The target is a phage tail assembly protein from Hyphomicrobiales. Its site spans several helices, a glycine-rich loop and the acidic end of the chain.

Target sequence: MSEPVKVKLSTTYKLAGVETDEITIREPKVADLITVESVSNGGGNNAVLTLMIAQLSGATQPEIAQFSISDYKRCSKIVTPFLIEASADGDA

The binder is a nanobody, numbered sequentially along its chain, and starts as: QVQLVESGGGLVQAGGSLRLSCAASGYISSIFFTGWYRQAPGKERELVAGIASLFDIEYYADSVKGRFTISRDNAKNTVYLQMNSLKPEDTAVYYCAAISPYLFRYKYWGQGTQVTVSS

Predicted structure:
């Protein structure tokens, strides 16, 4: 398992019960993709991406949904390459 | 369904430039990521550069960073790859591909456009 990526946030949020200005995003596994697929139910790009950030960080989607757009973009930059890579490997 | 049409390939001298275009049509609202892939003879297809629909997040392979620039024109539903300082090792068939956000499993591929860089 590759090391998780720490992303510095612009302000302090409460994530998974902890006050922090940092979110840690791990590399996804196949199970994470399956979970997000099941929960998103065709919800579009933002729904999928916020769910994936939540899944990979241990935070909840409502917690991720409270991020500023700039913090969301910072997390998206970390997660997007994983999703591109997964698409190449997980073709059906 | 989504259709992708590549254009802009050709023969160019080393050090030269080309601009590739990937025009999308059909149900394009479902696109999460549009990328340029290339495949040289005897090699596996590799992602060269791409752009995500959210925030226009750009991706570049290490081999092309600083030389290639990706951009998007939303009015024309077209993604461009500006290729500068071309090298013989950039010679390949270049394919445009689009990924749907649903399951990240659906890729739509263009027919490919040949880029040949002579020394």
């Amino acid at each position: 398992m590759s090391e998780p990526v720490k992303v510095k946030l612009s302000t302090t949020y409460k994530l998974a019960g902890v006050e922090t200005d940092e979110i840690t995003i791990r590399e996804p596994k196949v199970a994470d993709l399956i979970t997000v697929e099941s929960v998103s139910n065709g919800g579009g790009n933002n729904a999928v991406l916020t769910l994936m950030i939540a899944q990979l960080s241990g935070a909840t989607q409502p917690e991720i949904a409270q991020f500023s757009i700039s913090d969301y973009k910072r997390c998206s930059k970390i997660v997007t390459p994983f999703l591109i890579e997964a698409s190449a490997d997980g073709d059906a | 369904q989504v259709q992708l049409v590549e254009s802009g390939g050709g023969l160019v001298q080393a050090g030269g430039s080309l601009r590739l275009s990937c025009a999308a049509s059909g149900y394009i609202s479902s696109i999460f990521f549009t990328g340029w892939y290339r495949q040289a003879p005897g090699k596996e297809r590799e992602l060269v550069a791409g752009i995500a629909s959210l925030f226009d997040i750009e991706y570049y392979a290490d081999s092309v960073k600083g030389r290639f620039t990706i951009s998007r024109d939303n009015a024309k539903n077209t993604v461009y790859l500006q290729m500068n300082s071309l090298k013989p090792e950039d010679t390949a068939v270049y394919y445009c591909a689009a990924i749907s956000p649903y399951l990240f499993r659906y890729k739509y591929w263009g027919q490919g456009t040949q880029v040949t860089v002579s020394s």

Every structure and outcome here is a prediction, with no experimental measurement behind it. Each design edits the best binder so far, called the parent.

The binder's CDR2 rests L54 on target N45 and N46, and F55 on target I69, Y72, K73 and S76, while CDR3's P101 meets target N45. Do L54S, F55M and P101I make a weaker binder? Yes, a weaker one is predicted, so the parent stays. No reliable pose emerges to show which edit is responsible.

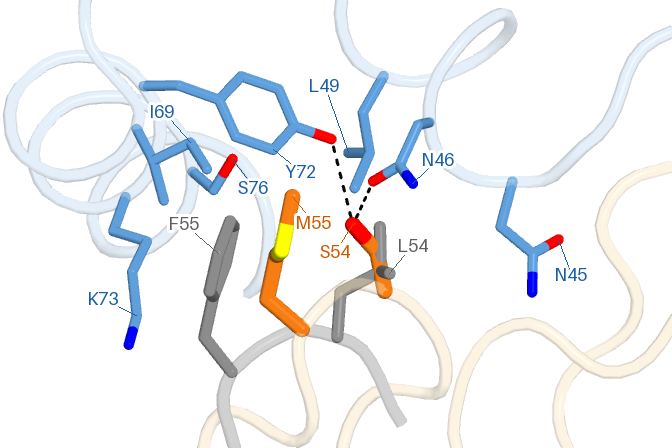
F55M and L54S are shown with old side chains in gray, new ones in orange, and target residues, including N45 and Y72, in blue. These views use one predicted model apiece and draw its polar contacts as dashes; the text counts only contacts that most of the models share.

I57 in CDR2 lies against target S76 and K77. Should we expect I57L to boost binding? Yes, a boost is predicted, and the edit is kept. Leucine touches the same residues, so the contacts leave the gain unexplained, though its different branching may fit the helix better.

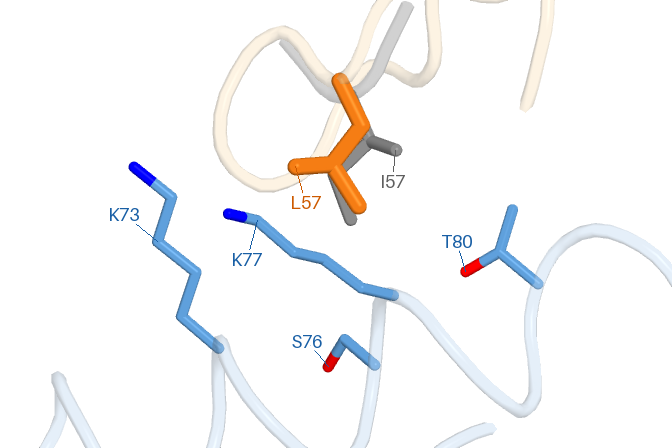
I57L is shown beside target S76 and K77.

Back at the CDR2 pair covering target N45, N46, I69, Y72, K73 and S76, how do L54M and F55W look for binding? Poor: modelled binding deteriorates, and both are dropped. Methionine adds target L49, but tryptophan loses target I69, perhaps because its larger ring sits less comfortably.

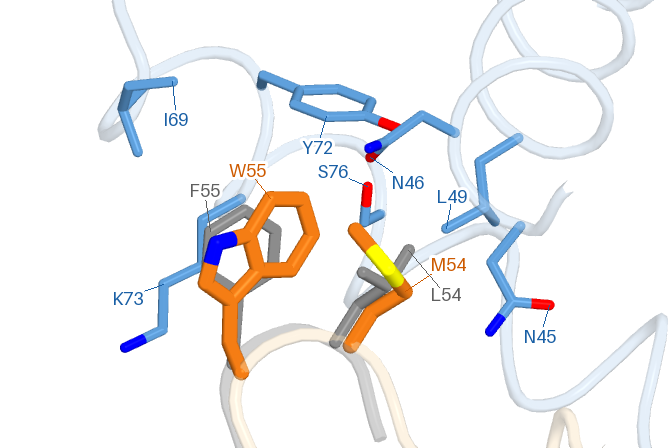
F55W and L54M are shown with target L49, I69 and Y72.

In CDR1, S30 grazes target N45 and F33 leans on target I84, while CDR2's L54 meets target N45 and N46. What do S30R, F33L and L54A do to binding? They impair it greatly in the prediction and are discarded. The binder cannot be placed with confidence; shrinking two hydrophobic side chains may remove too much packing.

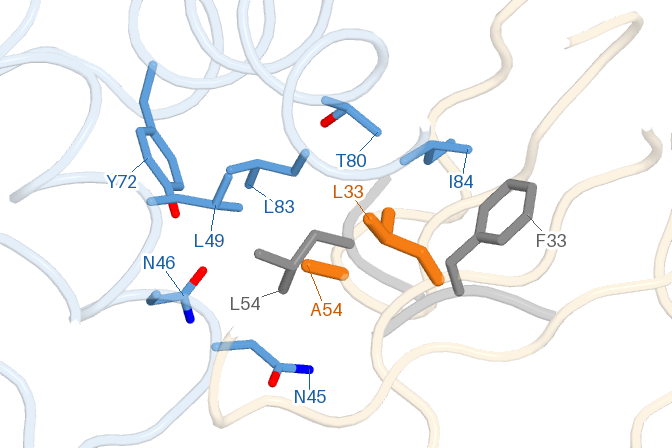
L54A and F33L are shown with target N45, N46 and I84.

Binder F55 covers the target helix around Y72, and CDR3's F104 touches target E37 and L83. Will F55H and F104I let the binder engage more strongly? No, less strongly, as computed, so the parent stands. Histidine keeps only target K73, isoleucine hardly reaches target E37, and binder L54 leaves target N46. Thinner packing is the likely cost.

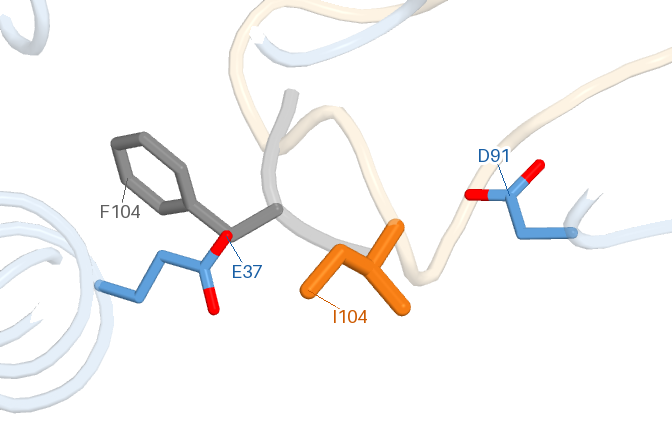
F104I is shown near target E37, with the old binder laid onto the new pose.

CDR3's L103 has no lasting contact, whereas its neighbor F104 lies on target E37 and L83. Do L103G and F104G raise binding? They don't; predicted binding is about flat, and the parent remains. The glycines only brush target G42 and E37. Binder R105 trades its salt bridge to target E37 for packing on target L83, possibly compensating for the missing ring.

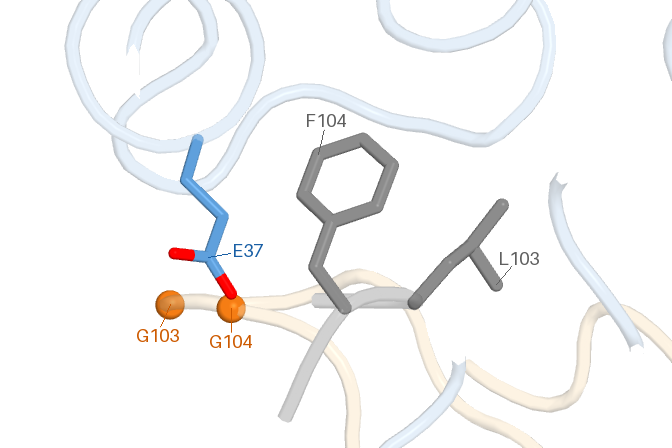
F104G and L103G are shown near target E37, with the old binder laid onto the new pose.

CDR2's Y59 spreads over target T80, P81 and I84, and CDR3's Y106 skims target A88. Do Y59N and Y106T weaken the binder? Yes, it is predicted to be weaker, and neither is kept. Threonine reaches target G90, but asparagine holds no stable contact, suggesting that the lost ring at binder position 59 matters.

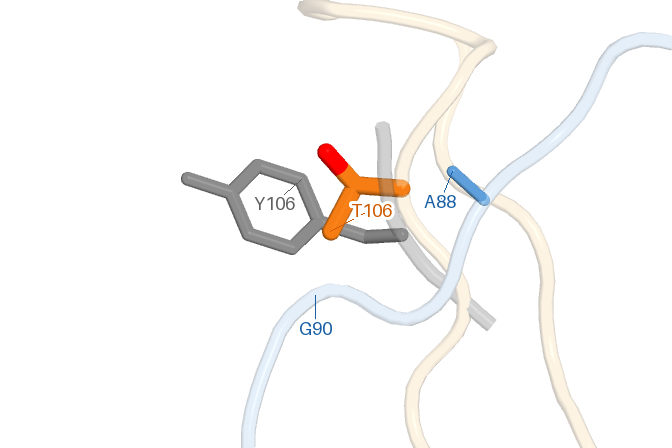
Y106T is shown beside target A88 and G90.

In CDR3, R105 forms a salt bridge with target E37, and K107 lightly touches target S87, A88, D89 and D91. Should we expect a boost from R105I and K107R? Yes, computed binding rises, and both carry forward. Isoleucine makes only glancing contacts, while arginine hydrogen-bonds to target S87, including its backbone. Those bonds may outweigh the lost salt bridge, though neither edit is tested alone.

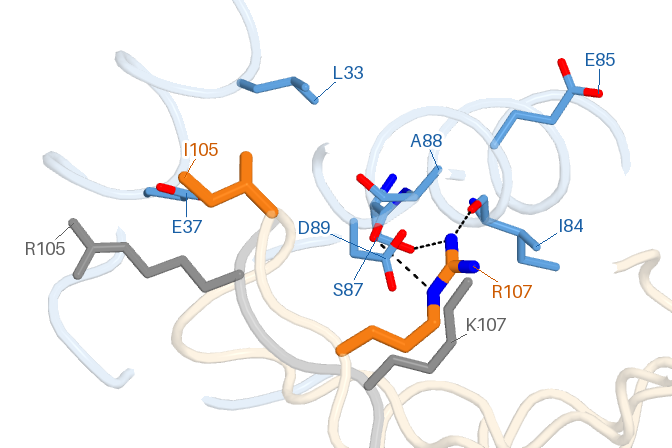
K107R and R105I are shown with target E37, S87 and D89.

Binder L57 rests on target K77, binder Y59 on target T80, P81 and I84, and binder R107 bonds to target S87. How do L57T, Y59T and R107K look? Very poor: predicted binding deteriorates sharply, and the parent stays. No dependable pose results, perhaps because contacts on both helix and tail are disturbed together.

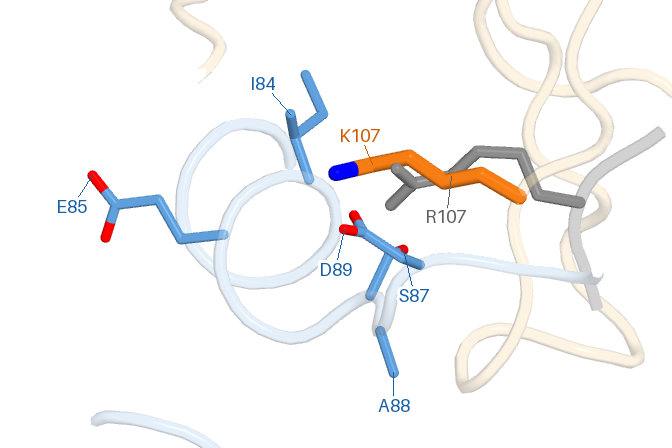
R107K is shown near target S87, A88 and D89.

With binder F104 against target E37, V48 and L83, and binder R107 bonded to target S87, what do F104G and R107K do? They impair modelled binding and are set aside. Glycine scarcely meets target E37, and binder P101 loses target G44 and N45. Lysine lies against target S87 without bonding to it, though its backbone bonds to target A88. Since F104G is tolerated in an earlier design, losing arginine is the likelier cost.

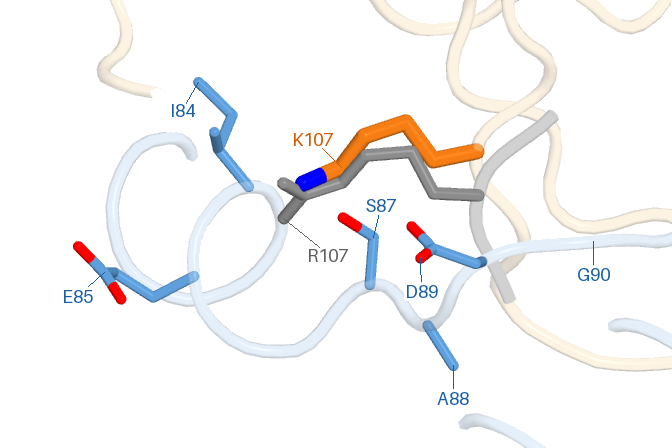
R107K is shown with target S87, A88 and G90.

CDR2's A52 just reaches target T80, and binder Y106 now has no consistent partner. Will A52Q and Y106K let the binder engage more strongly? Yes, stronger engagement is predicted, and both join the parent. Glutamine presses against target T80 and hydrogen-bonds to it, while lysine meets target G90. The longer polar side chain plausibly bridges a gap, and positive charge may suit the acidic tail.

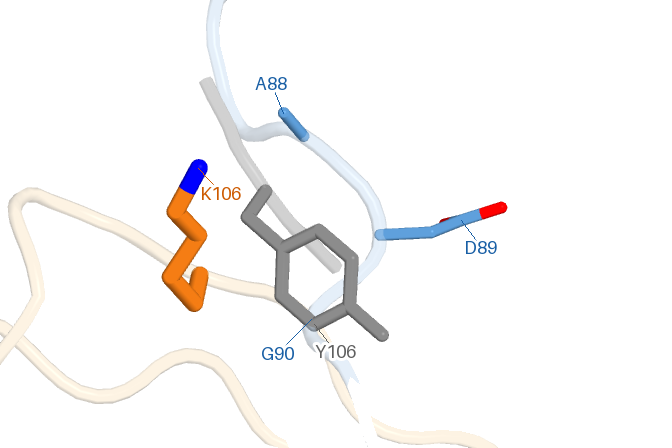
Y106K is shown beside target A88, D89 and G90.

Binder F55 sits on target Y72, K73 and S76. In CDR3, R107 makes backbone bonds with target A88 and G90 and a salt bridge with target D89, while Y108 of the same loop touches target G90. Do F55D, R107N and Y108H raise binding? They don't; they lower predicted binding steeply and are rejected. Without a trustworthy pose, we can only infer that aspartate replaces a ring poorly and that neutral asparagine forfeits the salt bridge.

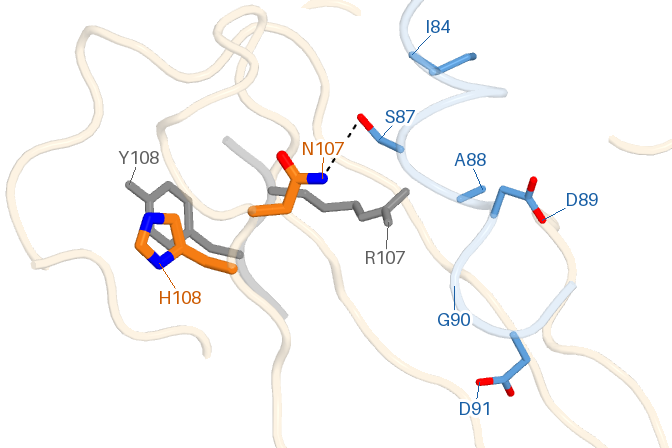
R107N and Y108H are shown with target A88, D89 and G90.

CDR1's F32 nestles among target N45, L49, T80 and L83, binder Y102 covers target G42 through G44, and binder Y108 meets target G90. Do F32L, Y102R and Y108W make a weaker binder? Yes, a much weaker one by computation, so the parent holds. Leucine retains only target N45, and the other two barely make contact. Losing a ring that spans two helices probably contributes.

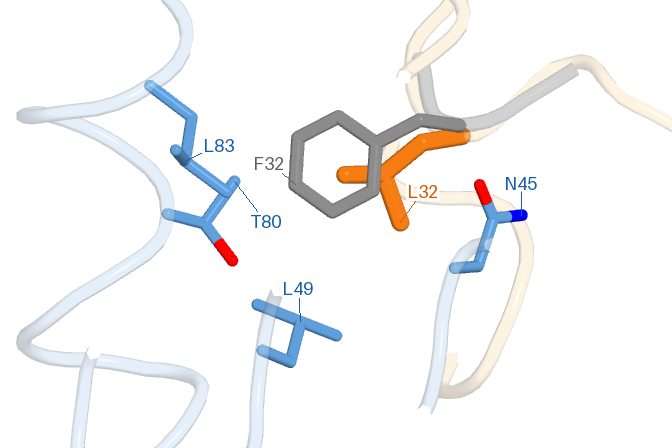
F32L is shown among target N45, L49, T80 and L83.

Binder S30 grazes target N45, binder P101 lies on target G44 and N45, and binder L103 lacks a steady partner. Should we expect S30L, P101L and L103G to boost binding? Yes, a boost is expected, and all three are kept. Both leucines make backbone hydrogen bonds to target N45, and binder L101 also reaches target V48 and L83; the glycine stays unengaged. Better coverage of that hydrophobic patch is a plausible reason.

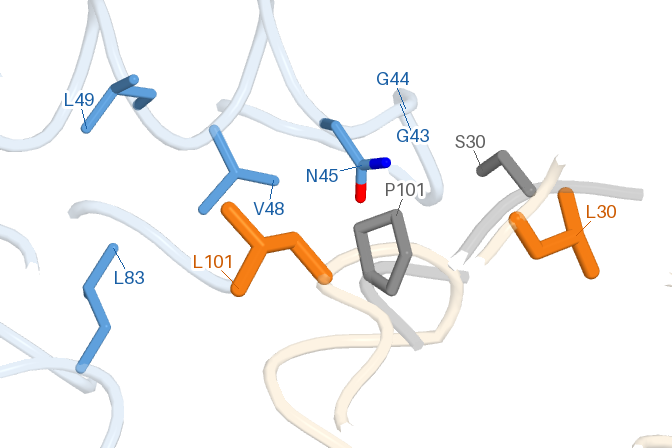
P101L and S30L are shown with target N45, V48 and L83.

Binder F32 touches target N45, T80 and L83, and binder F104 touches target L33, V36, E37 and V48. How do F32N and F104L look? Very poor: computed binding falls a long way, and both are dropped. Asparagine only skims target N45 and T80, leucine keeps just target E37, and hydrogen bonds from binder Q52 and L101 disappear. A small polar residue seems ill suited to binder position 32.

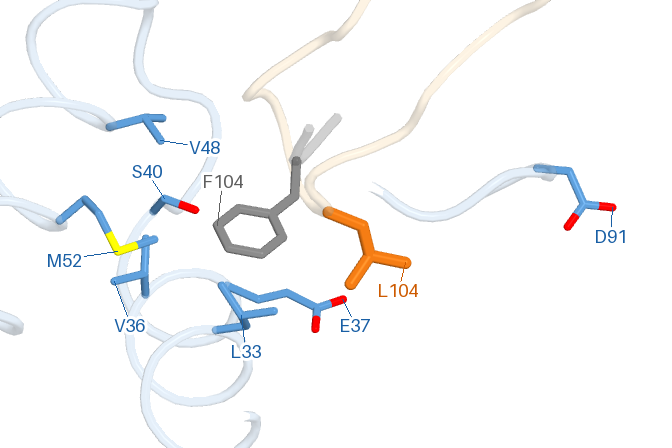
F104L is shown with target L33, V36, E37 and V48.

In CDR3, S100 brushes target N45, Y102 rests on target G43 and G44, and F104 still covers target L33, V36, E37 and V48. What do S100T, Y102S and F104G do to binding? They improve it in the prediction and are kept. Threonine has no lasting contact and glycine very little, but serine hydrogen-bonds to the backbone of target G42 and G43. Glycines leave their backbone accessible, which may favor a small hydroxyl side chain.

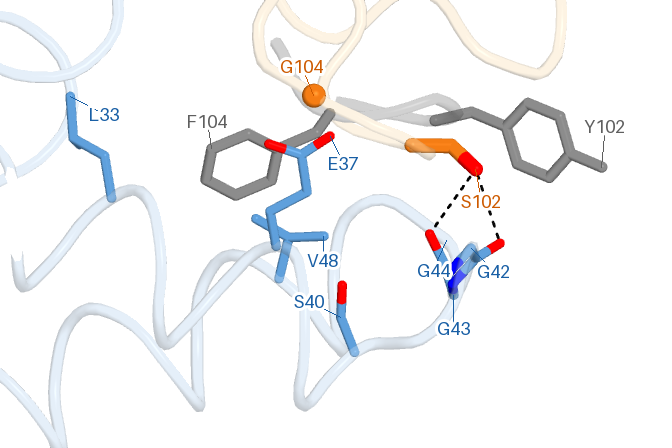
F104G and Y102S are shown with target E37, G42 and G43.

This last design is the best overall, predicted to bind far better than the start. It carries S30L, A52Q, I57L, S100T, P101L, Y102S, L103G, F104G, R105I, Y106K and K107R.

Final sequence: QVQLVESGGGLVQAGGSLRLSCAASGYISLIFFTGWYRQAPGKERELVAGIQSLFDLEYYADSVKGRFTISRDNAKNTVYLQMNSLKPEDTAVYYCAAITLSGGIKRYWGQGTQVTVSS

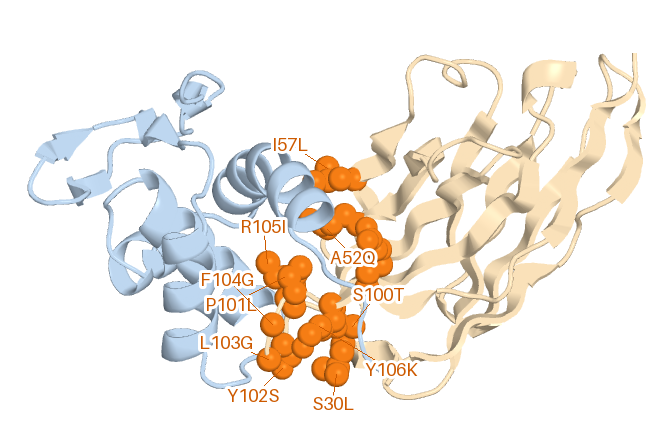
The final complex shows the target in pale blue, the binder in pale orange, and side chains that differ from the start as orange spheres.

Against this target's helices, the predictions favor aromatic rings at binder positions 32, 33, 55 and 59, leucines at 57 and 101, and a glutamine at 52 that bonds to target S76 and T80. Against its loops they favor polar partners: binder S102 for the glycine backbone, and binder R107, beside K106, for target S87 and D89. Binder positions 103 and 104 can do without side chains in a suitable setting.

Designs that replace binder F32, L54, F55 or Y59, or give up R107, consistently fare worse, so the predictions favor leaving those in place. Only I57L is tested alone, and the other preferences are inferred from edits made together.